# Side-chain edits at a nanobody interface with Cas2

## Sequences and site

The target was the bacterial CRISPR-associated endoribonuclease Cas2: MWMLVMFDLPVLEKAERKAASAFRNTLLDLGFEMSQFSVYLRFCTSQAQLDTLCKSVEQCLPEGGKVHVLQFTDKQYERTITYQGKSRQPSKKAPDQFDLF

The starting binder was a nanobody (VHH): EVQLVESGGGLVQPGRSLTLSCAASGFTVDDYDMGWYRQAPGKQRELVAAILDEDIYYADSVKGRFTISRDNAKNSIYLQMNSLRPEDTALYYCAARKESSFGRIYWGQGTQVTVSS

In silico complex, binder last:
Amino acid sequence: MWMLVMFDLPVLEKAERKAASAFRNTLLDLGFEMSQFSVYLRFCTSQAQLDTLCKSVEQCLPEGGKVHVLQFTDKQYERTITYQGKSRQPSKKAPDQFDLF
Amino acid sequence: EVQLVESGGGLVQPGRSLTLSCAASGFTVDDYDMGWYRQAPGKQRELVAAILDEDIYYADSVKGRFTISRDNAKNSIYLQMNSLRPEDTALYYCAARKESSFGRIYWGQGTQVTVSS
């Protein structure tokens, strides 16, 4: 199973920048990898692990902005179609498995 | 108009070093999430390194070999690439997105890095 966290956070004030940084670092500490700017991805071995991680993310949410937490089966993740501009990119399960972006 | 212009790519032997540069215009680099992506032939574009406010991120494949830096006075970012390997061969892109947002990513045209003997 796969878990994807993507966000749009306010960073106008210094406190907001610090909160955004703390959230990003918490995601990294939970074993997420940055797939692209503001998009973090993690493999989960079970639904139970995913549910535990989702609760952990909820407990560290910044006060402002918007955070999406998406869940995928391995089959759904593998069916990801990637475009760069109008060009469809090859789908590989090699080291570049972050092909949602 | 937002522009990103990469430079510093080339052909080098394995174990050598290169420094990539990205000059930004139309915005201030310290207000944006800035980074380097790369795309090898037949592969998807992947994030290599990023500067997010004061935080620095590296992909596992480049940790300890690559260093990203930002020069606010020159409105530029850099990628120091050491101990280059054939698998580092790719088109390298400078990228920018407004800080901590899920908005448009601005891309440069890319600079080619080729590592072969």

The site on Cas2 included a helical face bearing R17, S21 and R24, a nonpolar patch at M34 and F37, and the stretch from M6 to V11. The nanobody's CDR loops covered these regions, while its framework also reached target T82, Q84, Q89 and P90. Numbering is sequential along each chain and follows no antibody scheme.

All structures and outcomes were computed, with no binding measurements behind them. Each nanobody mutant was built from, and compared with, the best design up to that point, called the working design.

## Around target F37 and V11

The edit A96L enlarged a CDR3 alanine that only grazed target F37. The mutant came out far behind in the prediction and could not be placed reliably on Cas2. Leucine may have been too bulky for the base of the loop, although no contacts were available to show this.

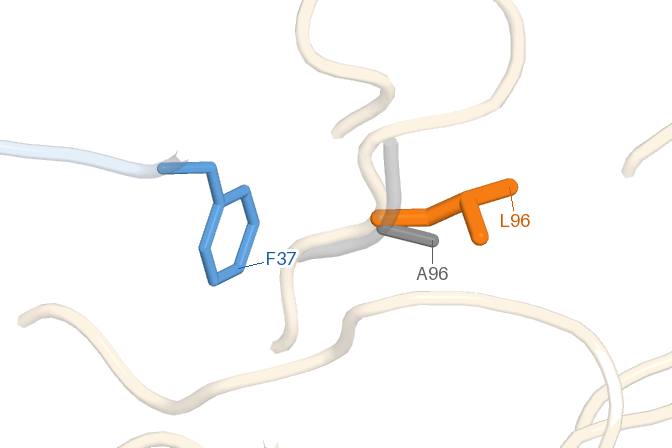
A96L near target F37, laid onto the earlier design's pose, with the old side chain gray, the new one orange and the target blue. These views use one predicted model apiece and draw its polar contacts as dashes; only those that persist from model to model count as bonds in the text.

In CDR1, D33I put a branched hydrocarbon in place of an aspartate that lay against target F37. This too fell far behind in the prediction, with no dependable binding geometry. An aromatic neighbour was apparently not enough to make the position suit a nonpolar residue.

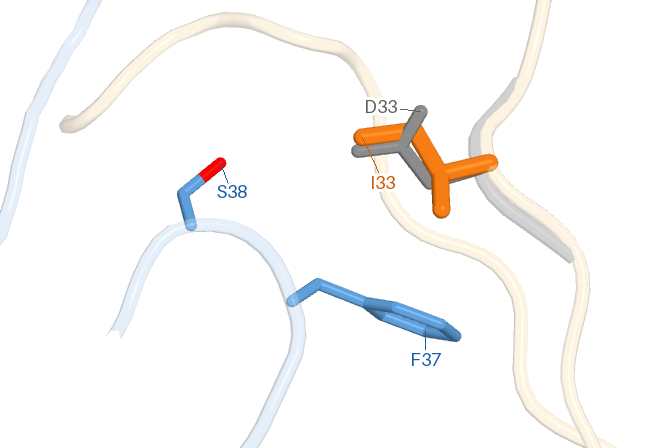
D33I laid onto the earlier design's pose, with target F37 and S38.

D33E lengthened the same aspartate and was paired with E99L, which replaced a CDR3 glutamate that touched target V11 and formed a salt bridge with target R17. The prediction put the pair far behind. The complex was too uncertain to interpret, and this mutant alone could not show which edit was responsible.

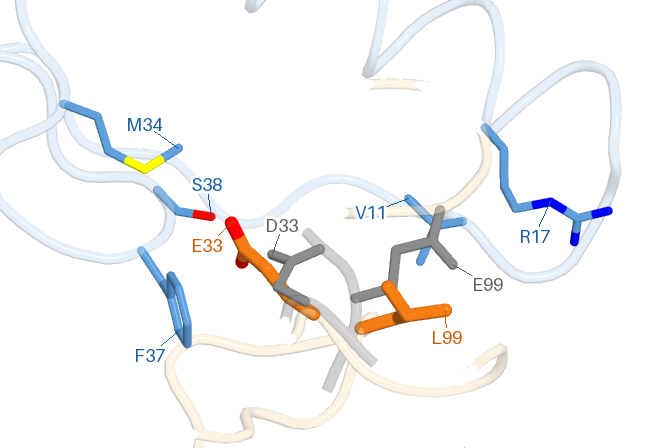
E99L and D33E with target V11, R17, M34, F37 and S38.

E99L was then made alone, again removing the glutamate beside target V11 and R17. It came out ahead in the prediction and entered the working design. The leucine kept the V11 contact without the salt bridge, suggesting that nonpolar packing was worth more here than charge pairing. The result also pointed to D33E as the damaging edit in the preceding pair, even though that edit preserved the charge.

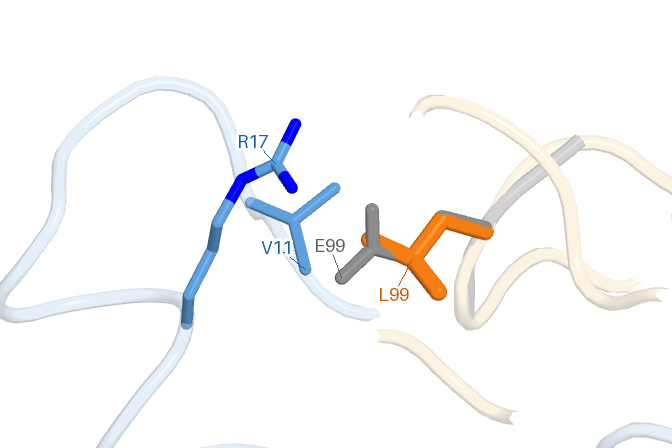
E99L beside target V11 and R17.

A50M extended a CDR2 alanine that rested against target F37. The mutant trailed the working design in the prediction. Methionine reached target M34 as well as F37, and binder I105 also met that ring. However, binder Y37 lost target Q36 and F37, and binder Q44 lost target T82. The longer side chain probably made its contacts at the framework's expense.

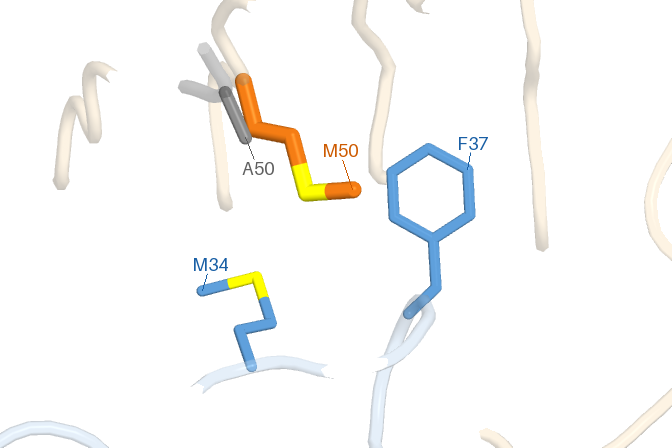
A50M with target M34 and F37.

## The CDR2 and CDR3 contacts

D55P removed an aspartate that hydrogen-bonded to target S21 and formed a salt bridge with target R24, while the accompanying F102L replaced a ring lying on target M6 and V39. Together they came out behind in the prediction. Proline touched target S21 and N25, and leucine touched target M6, F7, D8 and S38, with further packing shifts elsewhere. Losing the aspartate's polar bonds was a plausible cost, but the edits were not separated.

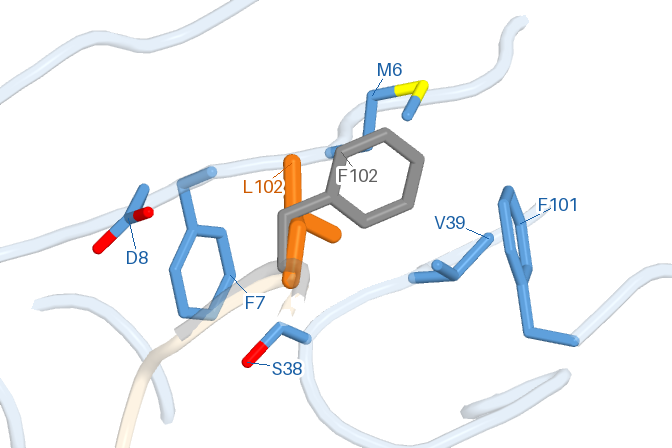
F102L among target M6, F7, D8, S38 and V39.

Y57T shortened a tyrosine that covered target L28 and M34. With it came S101G, at a serine whose backbone hydrogen-bonded to target S38. The prediction left this mutant far behind and gave it no trustworthy placement. Lost nonpolar surface, a more flexible CDR3, or both could have been the cause.

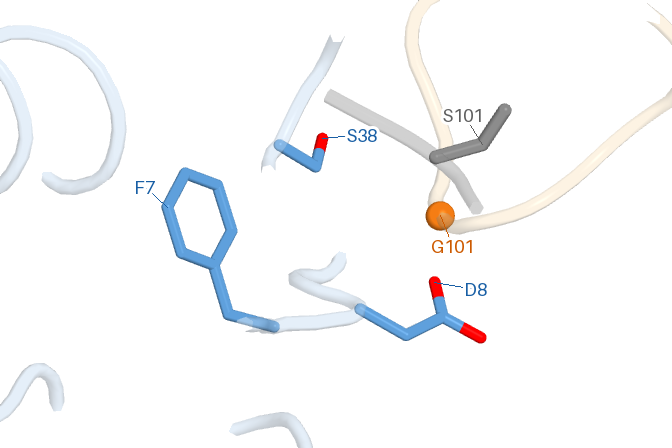
S101G near target F7, D8 and S38.

R97K exchanged one basic residue for another where arginine leaned on target F37 and hydrogen-bonded to its backbone. The mutant was about level in the prediction, and the arginine was retained. Lysine made both interactions, while binder F102 shifted from target V39 toward F7 and D8. A long side chain ending in a hydrogen-bond donor seemed sufficient at position 97.

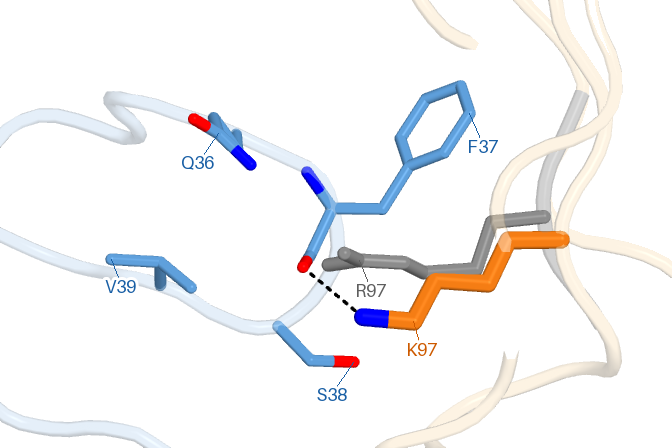
R97K alongside target Q36, F37, S38 and V39.

D55T changed only the aspartate that bonded to target S21 and R24. It came out behind in the prediction. Threonine hydrogen-bonded to target N25 instead, and binder D53 picked up target S21, but the salt bridge was not replaced. As with the proline mutant, the result suggested that target R24 favored a negative charge at this position.

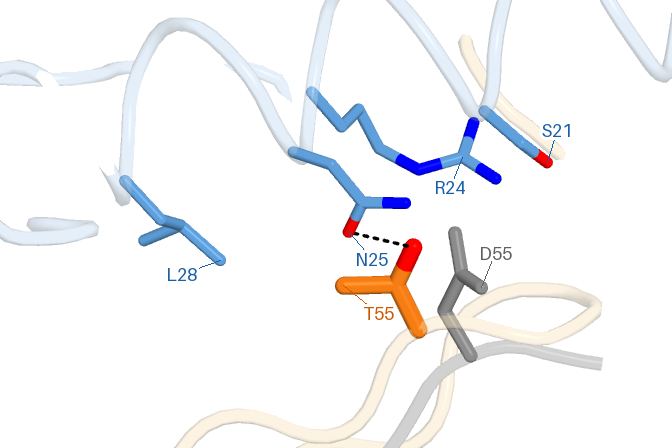
D55T with target S21, R24, N25 and L28.

Nearby, D53N converted a salt-bridge partner of target R17 into its neutral amide. The mutant dropped far behind in the prediction. Asparagine still touched the arginine but could not pair with its charge, and contacts from binder Q44 to target T82 and from binder Y57 to target L28 disappeared. Because the two side chains are nearly the same size, charge was the likely difference.

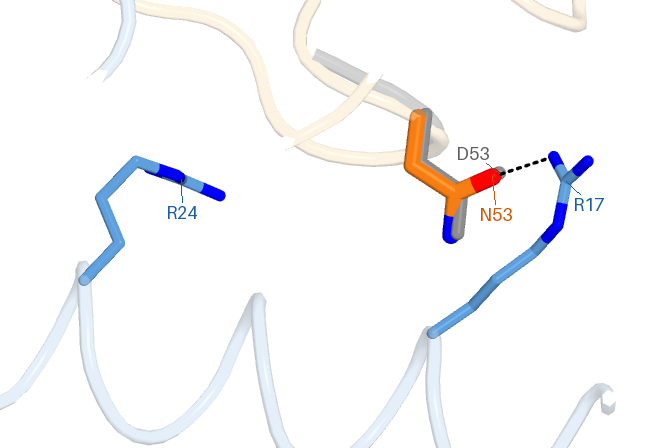
D53N with target R17 and R24.

## The patch from target M34 to S38

D33M placed a flexible, nonpolar side chain where aspartate met target F37. It came out far behind in the prediction, without a well-defined complex. Taken with the isoleucine and glutamate mutants, this suggested a need for a short polar residue, perhaps aspartate specifically. The F37 contact alone did not explain such sensitivity.

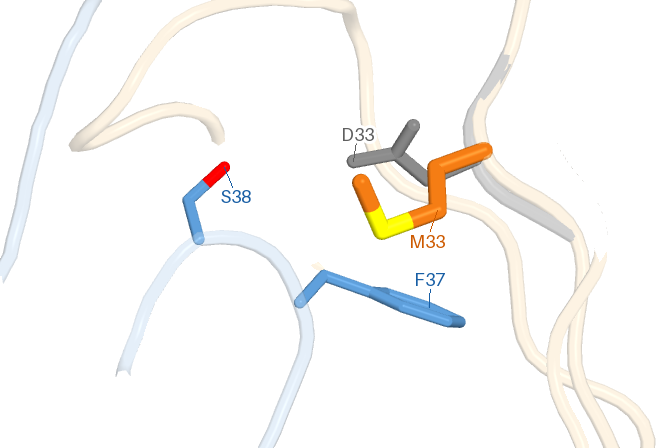
D33M laid onto the earlier design's pose, beside target F37 and S38.

Y57L substituted an aliphatic side chain for the tyrosine over target L28 and M34. The prediction scarcely separated it from the working design, which kept tyrosine. Leucine held target M34 but not L28, and framework contacts with target Q36 and T82 lapsed. Covering the methionine may have been the main job of position 57, for which a ring appeared unnecessary.

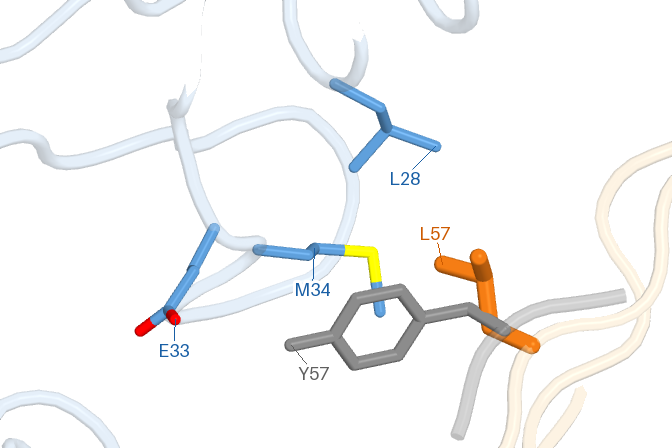
Y57L with target L28, E33 and M34.

G35S added a side chain at a CDR1 glycine that just brushed target F37. It was combined with S101G, at the serine whose backbone bonded to target S38. This mutant landed far behind in the prediction, and its position on Cas2 was unresolved. Both mutants containing S101G had now fared alike, which cast suspicion on that edit, although crowding by the new serine remained possible.

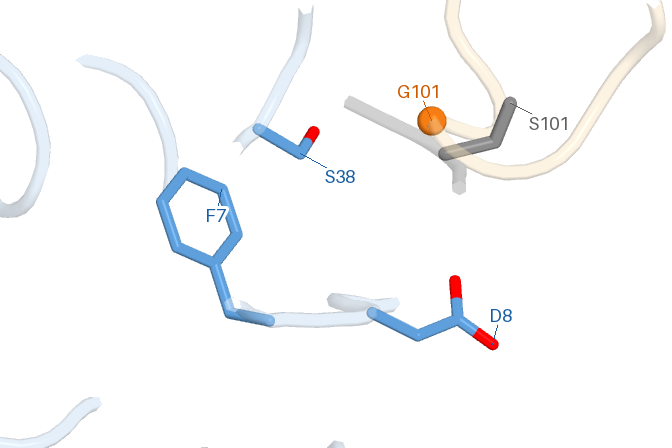
S101G with target F7, D8 and S38.

## The target helix and the stretch from M6 to V11

L52E put a charge in place of a leucine that touched target R24, M34 and F37. Its partner, S100L, replaced a serine that hydrogen-bonded to target R24 and, backbone to backbone, to target L9. The pair came out far behind in the prediction. Glutamate gained a salt bridge to target R24 but lost F37. Leucine kept the backbone bond and lay against target L9, V11 and R24, but made no hydrogen bond to the arginine. Binder S101 also lost its bond to target S38. The new contacts apparently did not repay these losses, though neither edit could be blamed alone.

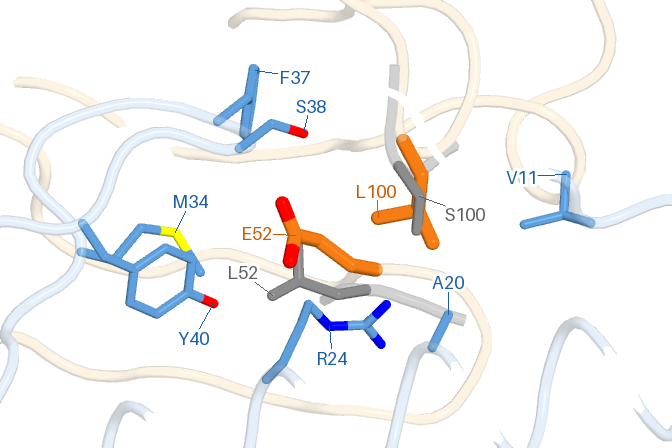
S100L and L52E with target V11, A20, R24, M34, F37 and S38.

S100V altered only the serine that bonded to target L9 and R24. The prediction placed it far behind, with no reliable arrangement of the two chains. Valine and leucine both add bulk and lack a hydroxyl, so the position probably needed a small residue able to hydrogen-bond to the arginine.

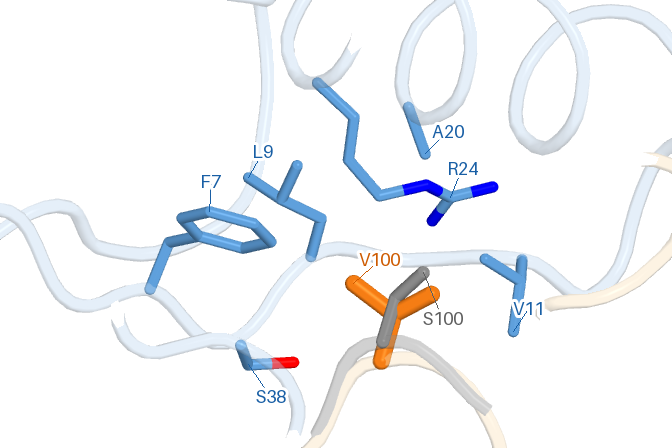
S100V among target F7, L9, V11, A20, R24 and S38.

D30E lengthened a CDR1 aspartate at the fringe of target R17, and L99E restored the original glutamate where leucine touched target V11. The mutant came out behind in the prediction. Binder E30 made no lasting contact, and binder E99 touched V11 without recovering its salt bridge. Binder D31 also lost its salt bridge to target R17. This agreed with the earlier preference for leucine at position 99, although D30E may have contributed.

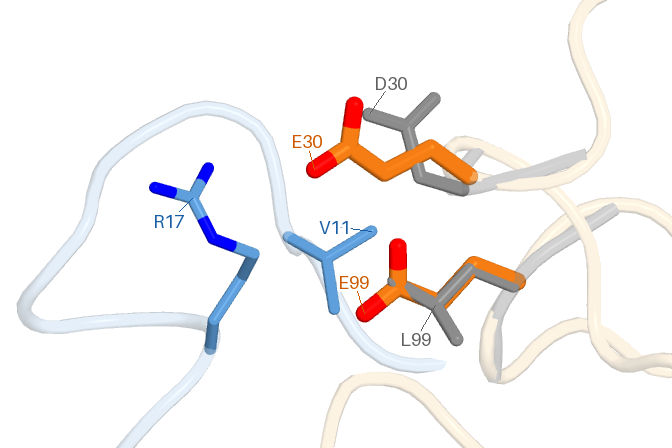
L99E and D30E with target V11 and R17.

A50G removed the methyl group that met target F37, and F102L again replaced the ring on target M6 and V39. This mutant came out ahead in the prediction and became the working design. Glycine had no persistent target contact, leucine settled against target M6, F7 and S38, and binder Y37 lost target Q36. Extra room near target F37 would fit the setback with A50M, but a better fit of the leucine was equally possible, as neither edit was tested alone. The result made D55P the likelier liability in the earlier F102L mutant.

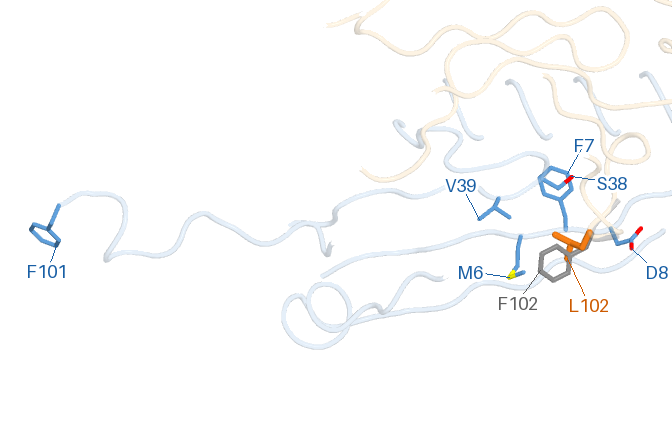
F102L with target M6, F7, D8, S38 and V39.

## The interface as a whole

The best design carried A50G, E99L and F102L: EVQLVESGGGLVQPGRSLTLSCAASGFTVDDYDMGWYRQAPGKQRELVAGILDEDIYYADSVKGRFTISRDNAKNSIYLQMNSLRPEDTALYYCAARKLSSLGRIYWGQGTQVTVSS

It came out far ahead of the starting nanobody in the prediction, with a confidently modelled interface in which binder L99 lay against both V11 and R17 of the target.

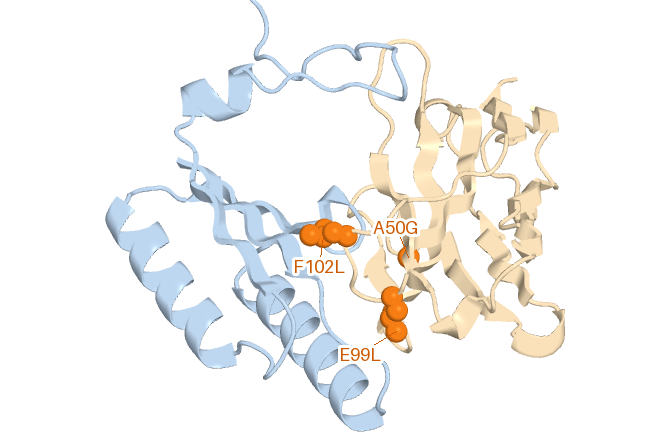
The final complex, with Cas2 pale blue, the nanobody pale orange and the side chains that differ from the start as orange spheres.

The predictions favored acidic binder residues along the Cas2 helix, with D31 and D53 facing target R17 and D55 facing target R24. They favored nonpolar residues on the neighbouring surfaces: leucine at binder position 99 against target V11, and tyrosine or leucine at 57 over target M34. Leucine at 102 and glycine at 50 were favored as a pair. Target F37 remained enclosed by binder D33, Y37, L52, A95 and R97, with lysine serving about equally at 97. Binder S100 and S101 tied CDR3 to the target through hydrogen bonds, and the unedited framework residues Q39, Q44 and R45 held the target segment from T82 to K92.

The predictions disfavored replacing binder D33, removing the charge at 53 or 55, adding bulk at 50 or 96, and putting a larger nonpolar residue at 100. G35S, L52E, Y57T and S101G were disfavored too, but were seen only in paired edits. Overall, the modelled site favored intact charge pairs on the helix, a compact serine at binder position 100 and an uncrowded pocket for target F37.